User: What is the target, and where does the binder sit on it?

Expert: The target is a bacterial integron gene cassette protein. The site is a face of beta strands, mixing hydrophobic and polar side chains, with loops on either side. The binder, a 74-residue miniprotein, lays two helices across it. All structures and binding outcomes here come from computation, not measurement.

User: The target sequence is: MRFKRATATEERLKRLARSIESLAGRDAAQIREAERMSALRGSAAAELHASCADFVGSVNRLLSKPLVELGPAEFLPASFRDPGNNVFQINFSGRMLHMEFRATDTLTSTDDFRIPYIIEGKIRCLNQQMLDQVLIPETLLFCCLESGGYTWLTFDPRIHRVTPFDREFLVVVMERLV

The starting binder, our first working design, is: RRRRRRERRARRVRRLMAYVEEMLESVEEQYEFAARAAGDSGSGGDNAREFRPQVRYMRQILRELERILRRLEQ

Computed backbone of the complex, before any changes:
Amino acid sequence: MRFKRATATEERLKRLARSIESLAGRDAAQIREAERMSALRGSAAAELHASCADFVGSVNRLLSKPLVELGPAEFLPASFRDPGNNVFQINFSGRMLHMEFRATDTLTSTDDFRIPYIIEGKIRCLNQQMLDQVLIPETLLFCCLESGGYTWLTFDPRIHRVTPFDREFLVVVMERLV
Amino acid sequence: RRRRRRERRARRVRRLMAYVEEMLESVEEQYEFAARAAGDSGSGGDNAREFRPQVRYMRQILRELERILRRLEQ
Repeated sequence: MRFKRATATEERLKRLARSIESLAGRDAAQIREAERMSALRGSAAAELHASCADFVGSVNRLLSKPLVELGPAEFLPASFRDPGNNVFQINFSGRMLHMEFRATDTLTSTDDFRIPYIIEGKIRCLNQQMLDQVLIPETLLFCCLESGGYTWLTFDPRIHRVTPFDREFLVVVMERLV
Repeated sequence: RRRRRRERRARRVRRLMAYVEEMLESVEEQYEFAARAAGDSGSGGDNAREFRPQVRYMRQILRELERILRRLEQ
């Protein structure tokens, strides 16, 4: 009786210890994954900024002076805000391309946009001279995971169109703003 | 006839102003956050300065839209 009871208690302690260690291992893995996602989001936002900066630089080199302004002027991976919103703007002559985006809590998708993403946002356009015109509809902006990294996509929910965020997209948007 | 046209234009200008104000609020929140962070560390001041041109640009747009609205409403 007493020997069997002591052995049963010892086995219960061994199982408890294994369970505690398993929980600690899962916690450590969660922390490492969160750190990886944070770094990936920061790198993705810096790449988005670099794409905007390359575009603005290319346009300004074709002008007699740098009339197109990107804000903020500099952006590093550590500049990415989480929690909270991040804003990039391309400004010229009473026109504004406003990009606003934030980290999602986890890898997320929706019924309308099925590609999993780690940053969500929107792109808004303004031309102060369009008083008699329909406002340019906003476009959704996503940083989506793919094998080996990420990609920036735009999404128009009205027509269910997915397009890469790239130089061609920026040219099209800027042409609509002029 | 002219009164109705002016009223439609005024409504559009008010919508555009509200649109700009919404975007300005988003940038101002980041500016205020960066200013508080600057009080806690030295690097926050540089970040707050990075958004000042955007705030100025949007405020100039709002001033122009307000001027137009005044002319429409007399």

Is Y19→M/Y57→Q favourable or unfavourable for binding?

Expert: Neither; it is predicted to be neutral. In the first helix, M19 keeps tyrosine's contact with target R124 and adds L126. In the second, Y57 lies along target N91 and F92, hydrogen bonding to nearby backbone, whereas Q57 bonds to N91 and touches M96. Gains and losses may cancel. The starting design stays.

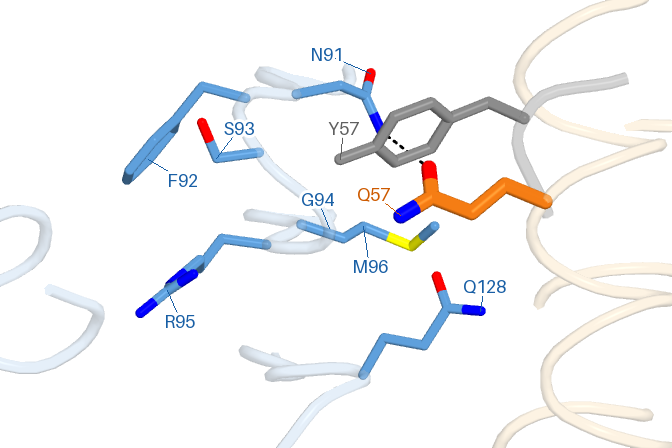
Y57→Q near target N91, F92 and M96, with the old side chain gray, the new one orange and target residues blue. The close-ups each come from a single predicted structure, whose polar contacts are dashed; some don't hold up in repeat predictions, and the text doesn't count them.

User: How does L16→Q/E22→Q, in the first helix, change binding?

Expert: It erodes predicted binding. L16 rests against target L126, while Q16 instead hydrogen bonds to the backbone of L131 and Q133. Neutralizing binder E22 removes its salt bridge with target R124. Either the lost hydrophobic contact or the lost charge pair could be responsible, and neither mutation is kept.

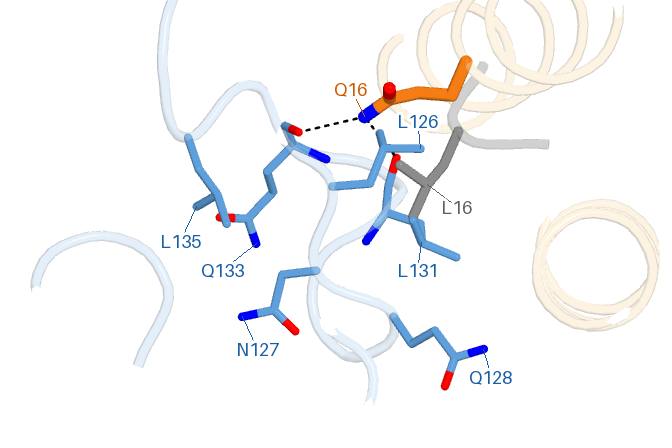
L16→Q beside target L126, L131 and Q133.

User: Does R12→N/M23→F improve binding?

Expert: Yes, a predicted improvement. Both lie in the first helix. N12 gives up arginine's salt bridge with target D132, but hydrogen bonds to the backbone of L131 and D132 and touches V134. F23 keeps methionine's contacts with target M96, H98 and R124 and adds L126, so a broad ring plausibly suits this patch. The credit cannot be divided, and both enter the working design.

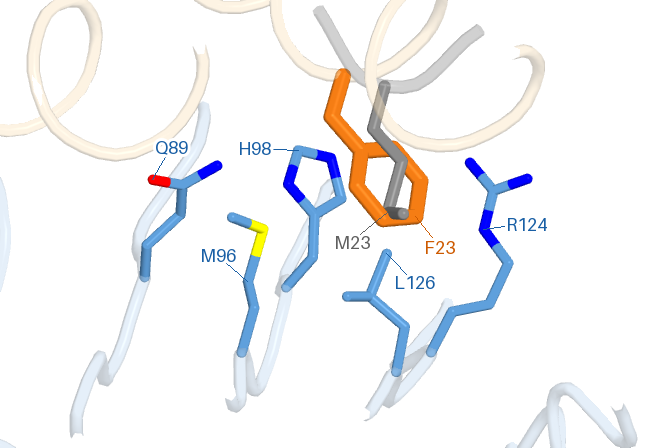
M23→F among target M96, H98, R124 and L126.

User: Is P53→K favourable or unfavourable?

Expert: Favourable, by prediction, and it is carried forward. Proline and lysine alike only graze target E69, so the contacts do not explain the gain. Proline lacks the backbone hydrogen that helices use for bonding, so replacing it may steady the binder's second helix.

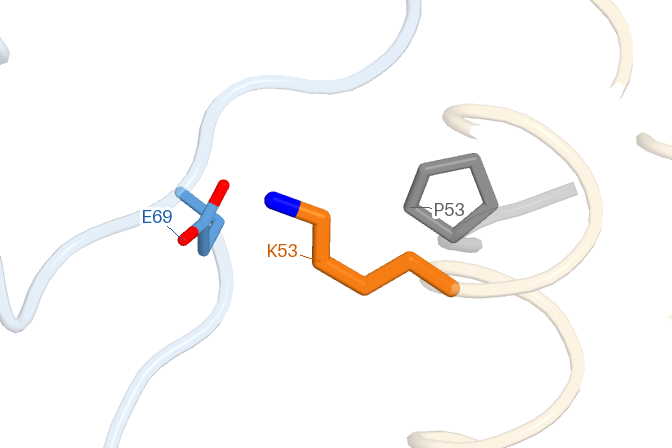
P53→K near target E69.

User: What does R9→K/L16→F/Q30→H/F33→L do to binding?

Expert: It sharply erodes predicted binding, leaving no reliable model of the complex. The mutations disturb anchors all along the first helix: R9 pairs with target D132, L16 touches V134, Q30 bonds to the V87 backbone, and F33 leans on R81. No single culprit can be identified, and the set is dropped.

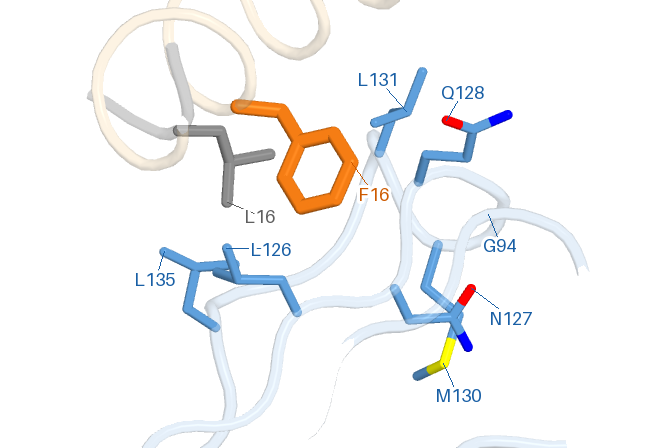
L16→F near target L126, L131 and L135.

User: Is F51→Y/M58→Y, in the second helix, an improvement?

Expert: No, a large predicted regression. F51 has no persistent partner, while Y51 reaches target P72. Y58 retains methionine's contact with target M96 and adds Q89. Meanwhile binder N12 and R15 lose touch with target V134, so the added contacts may come at the cost of fit elsewhere. The pair is discarded.

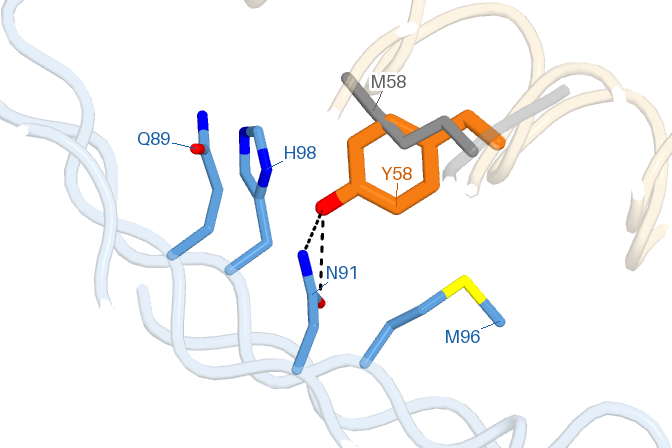
M58→Y beside target Q89, N91 and M96.

User: Is N47→T favourable for binding?

Expert: It is predicted to be strongly unfavourable and is not kept. Neither residue makes lasting contact with the target from this spot early in the second helix. Binder R15 and Y19 lose target V134, but the contacts give no clear reason why.

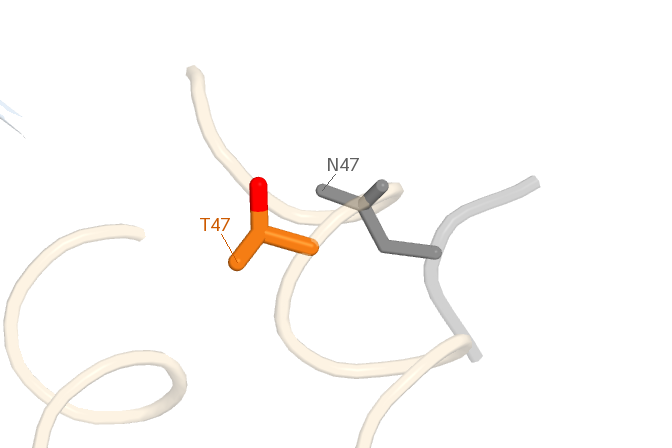
N47→T, with no target residue close enough to be drawn.

User: How does G44→L/I61→E affect binding?

Expert: Predicted binding falls steeply, with no dependable placement of the binder. G44 sits in the connecting loop without a regular target partner, and leucine may restrict that turn. I61, in the second helix, touches target G94, where a charge could be costly to bury. Both explanations are tentative, and the working design is unchanged.

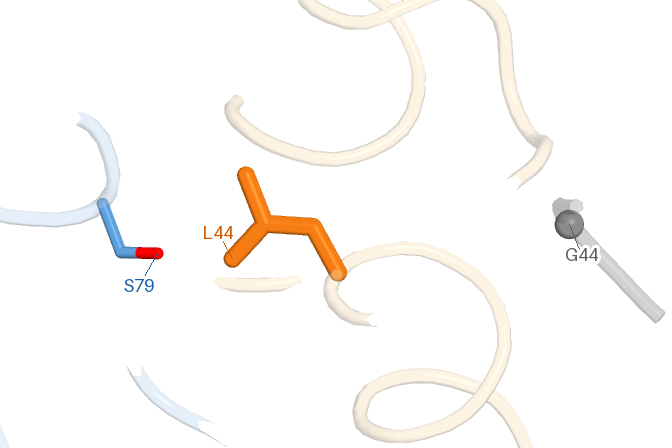
G44→L near target S79, overlaid on the working design's pose.

User: Does M58→Y alone improve binding?

Expert: No, it is a large computed regression by itself, and methionine stays. Tyrosine keeps target M96 and hydrogen bonds to Q89 and N91, yet binder R15, L16 and Y19 all lose target V134. The rigid ring may shift how the helices sit, which could also account for the result alongside F51→Y.

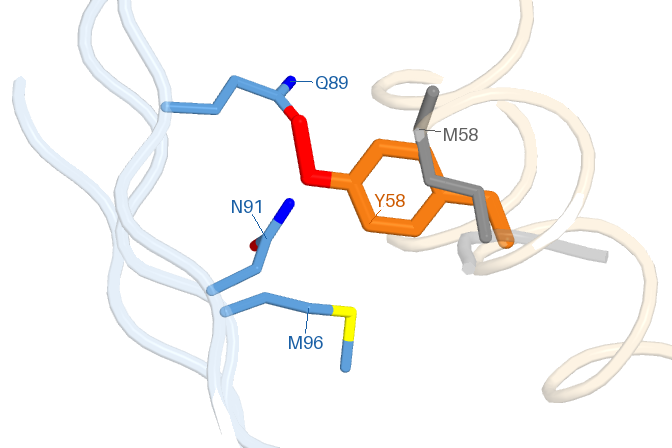
M58→Y with target Q89, N91 and M96.

User: Is N47→T/F51→Y/Q54→M/L65→F favourable or unfavourable?

Expert: Favourable in the predictions, and all four second-helix mutations join the working design. Y51 gains target P72 and a hydrogen bond to the V87 backbone. M54 trades glutamine's hydrogen bond with target Q89 for nonpolar contact with G71, P72 and Q89. F65 touches target Q128 as leucine does, and T47 brushes E74 and S79. Better coverage around P72 is a plausible cause, though no mutation is isolated. N47→T fares badly alone, so context evidently matters.

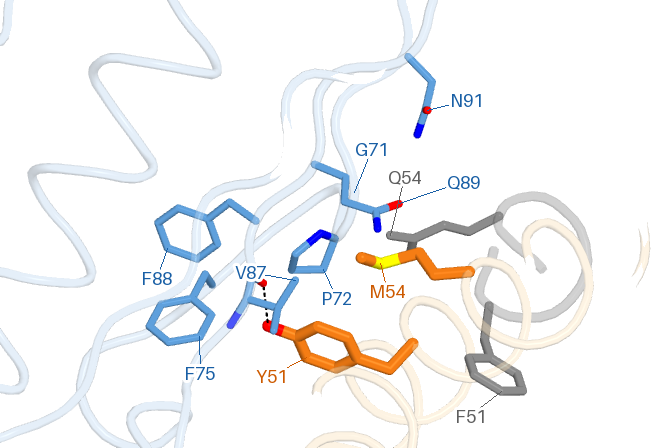
Q54→M and F51→Y around target G71, P72, V87 and Q89.

User: What does I61→E do without other mutations?

Expert: It erodes predicted binding, so isoleucine stays. I61 now rests against target Q128, which glutamate scarcely reaches, and binder F23 loses target M96 and R124. This position seems to prefer a hydrophobic side chain, consistent with the earlier G44→L/I61→E result.

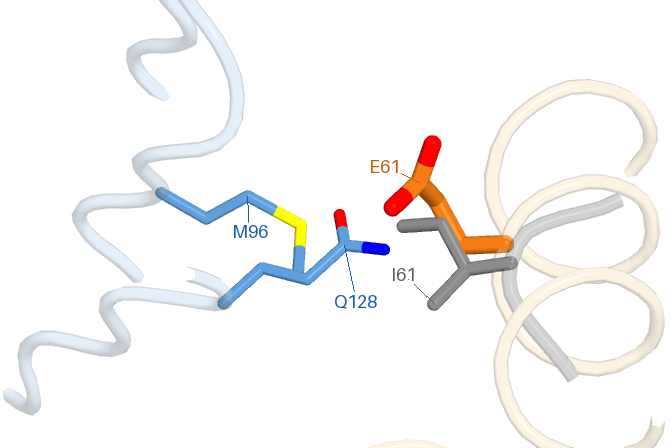
I61→E near target M96 and Q128.

User: Is Y19→M alone an improvement?

Expert: No; predicted binding is neither better nor worse. Tyrosine touches target I136, and methionine touches neighbouring L135 instead. Either side chain appears able to cover this hydrophobic stretch. The working design retains Y19.

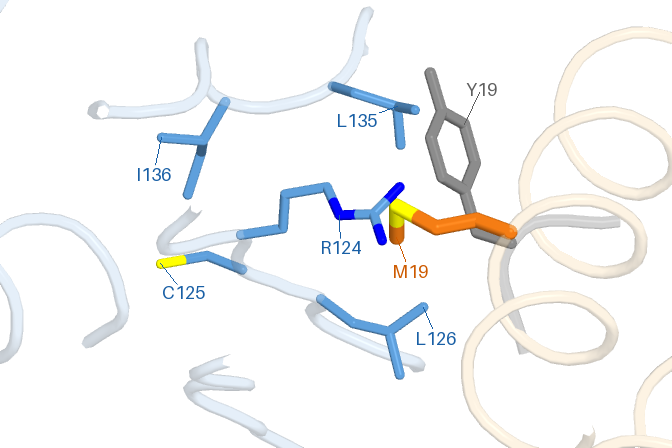
Y19→M beside target L126, L135 and I136.

User: Is V27→T/A37→K, in the first helix, favourable or unfavourable?

Expert: Neither; it looks neutral in the models. Threonine resembles valine in shape but is more polar, and the contact with target V87 loosens. K37 reaches target A78 and bonds to its backbone, where alanine has no consistent partner. These effects may offset each other, and neither mutation is adopted.

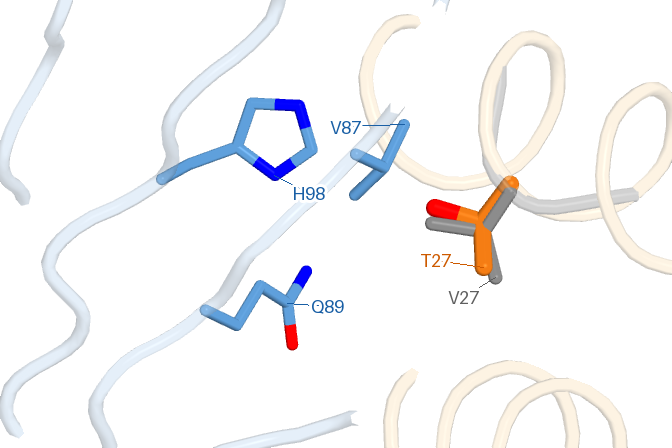
V27→T near target V87, Q89 and H98.

User: How does N12→V/E50→H/Y51→E/M58→A change binding?

Expert: It greatly weakens predicted binding, and no trustworthy complex emerges. Valine's side chain cannot make hydrogen bonds, as N12 does to the target's L131 and D132 backbone. Binder E50 and Y51 both cover target P72, and alanine is probably too short to replace M58 against target M96. Any of these could matter, and all are left behind.

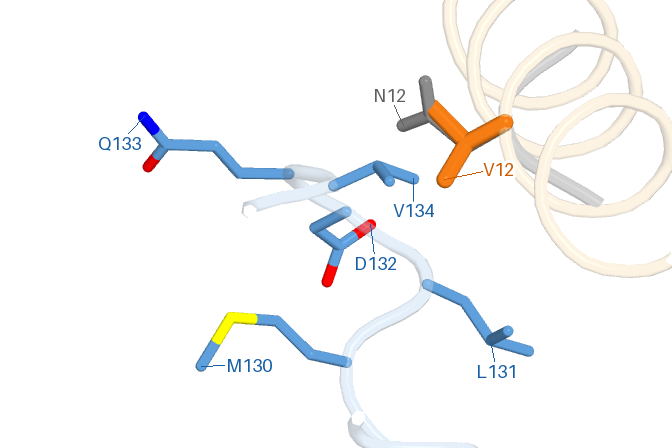
N12→V near target L131, D132 and V134, overlaid on the working design's pose.

User: Does E50→D improve binding?

Expert: No; computed binding is about the same. The shorter acid still touches target P72 and hydrogen bonds to the A73 backbone, though its other contact with A73 goes. Preserving that bond may be what counts here. E50 remains.

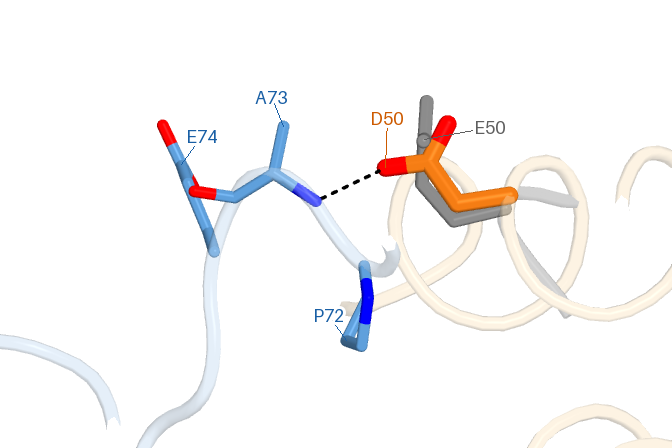
E50→D beside target P72, A73 and E74.

User: Is R9→N/R15→D/E22→D/I61→D favourable or unfavourable?

Expert: Strongly unfavourable by prediction, with no credible bound arrangement. Asparagine cannot replace R9's salt bridge with target D132. Aspartates take over where binder R15 touches target V134 and I61 touches Q128, and the shorter D22 may struggle to reach target R124. The causes cannot be separated, and none of these mutations is retained.

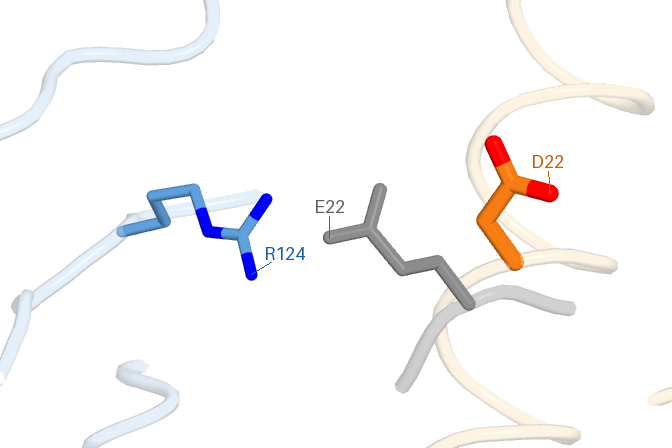
E22→D near target R124, overlaid on the working design's pose.

User: What does F33→Y do to binding?

Expert: It leaves predicted binding as is. Late in the first helix, phenylalanine lies against target F80 and R81, while tyrosine keeps only R81. The shared ring seems sufficient, with no evident benefit from the hydroxyl. The working design keeps F33.

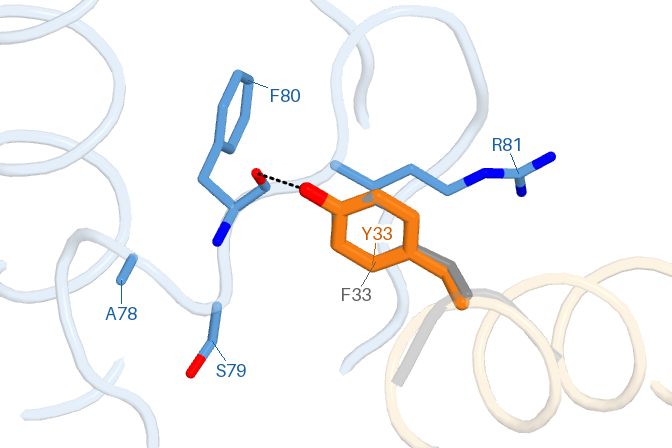
F33→Y beside target F80 and R81.

User: Does R9→K/E22→A/S26→K/T47→I represent an improvement?

Expert: No, a large predicted regression, without a convincing docked structure. Alanine cannot form E22's salt bridge with target R124. Lysine may crowd the spot where little S26 hydrogen bonds to target N85 and E100. K9 keeps the charge that pairs R9 with target D132 but changes its geometry, and position 47 has only glancing contacts. Blame cannot be assigned, and the set is rejected.

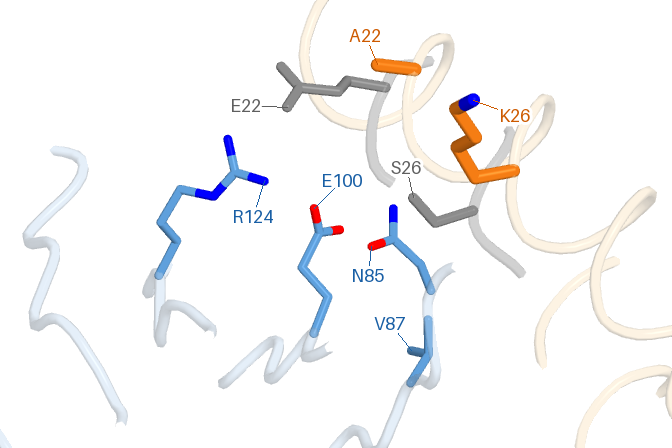
S26→K and E22→A near target N85, E100 and R124, overlaid on the working design's pose.

User: Which candidate comes out best overall?

Expert: The one carrying R12→N/M23→F/N47→T/F51→Y/P53→K/Q54→M/L65→F. It is predicted to bind far better than the starting design, and its interface is modelled with confidence.

Its sequence is: RRRRRRERRARNVRRLMAYVEEFLESVEEQYEFAARAAGDSGSGGDTAREYRKMVRYMRQILREFERILRRLEQ

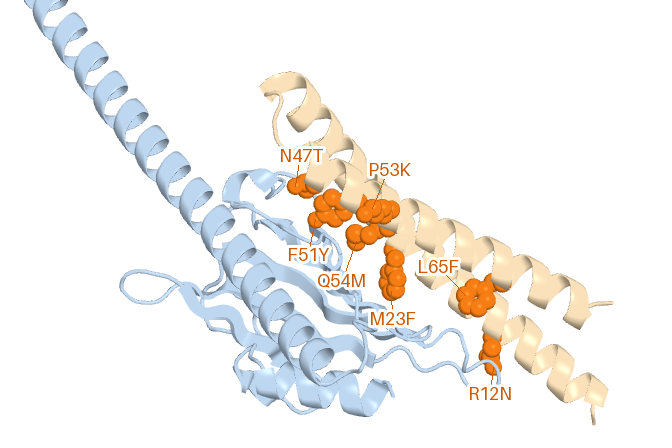
The final complex, with the target pale blue, the binder pale orange and side chains that differ from the start as orange spheres.

User: What does this target want from a binder?

Expert: The predictions favour a hydrophobic centre. Binder F23 and flexible M58 cover target M96, L16 meets L126 and V134, and I61 rests on Q128. Toward target P72, they favour Y51 and M54, although that evidence comes from a combined change.

Around this centre, the favoured design has matched charges, with binder R9 against target D132 and E22 against R124. It also hydrogen bonds to the target backbone through N12, Q30, E50 and Y51, and to target N85 and E100 through S26. There is latitude for tyrosine or methionine at binder position 19, either acid at 50, and phenylalanine or tyrosine at 33.

The predictions argue against tyrosine at 58, an acid at 61, proline rather than lysine at 53, and threonine at 47 without its accompanying mutations. Candidates that alter R9 or E22 also fare poorly, though always with other changes. An extra local contact is not enough, since it can coincide with losses elsewhere along the helices.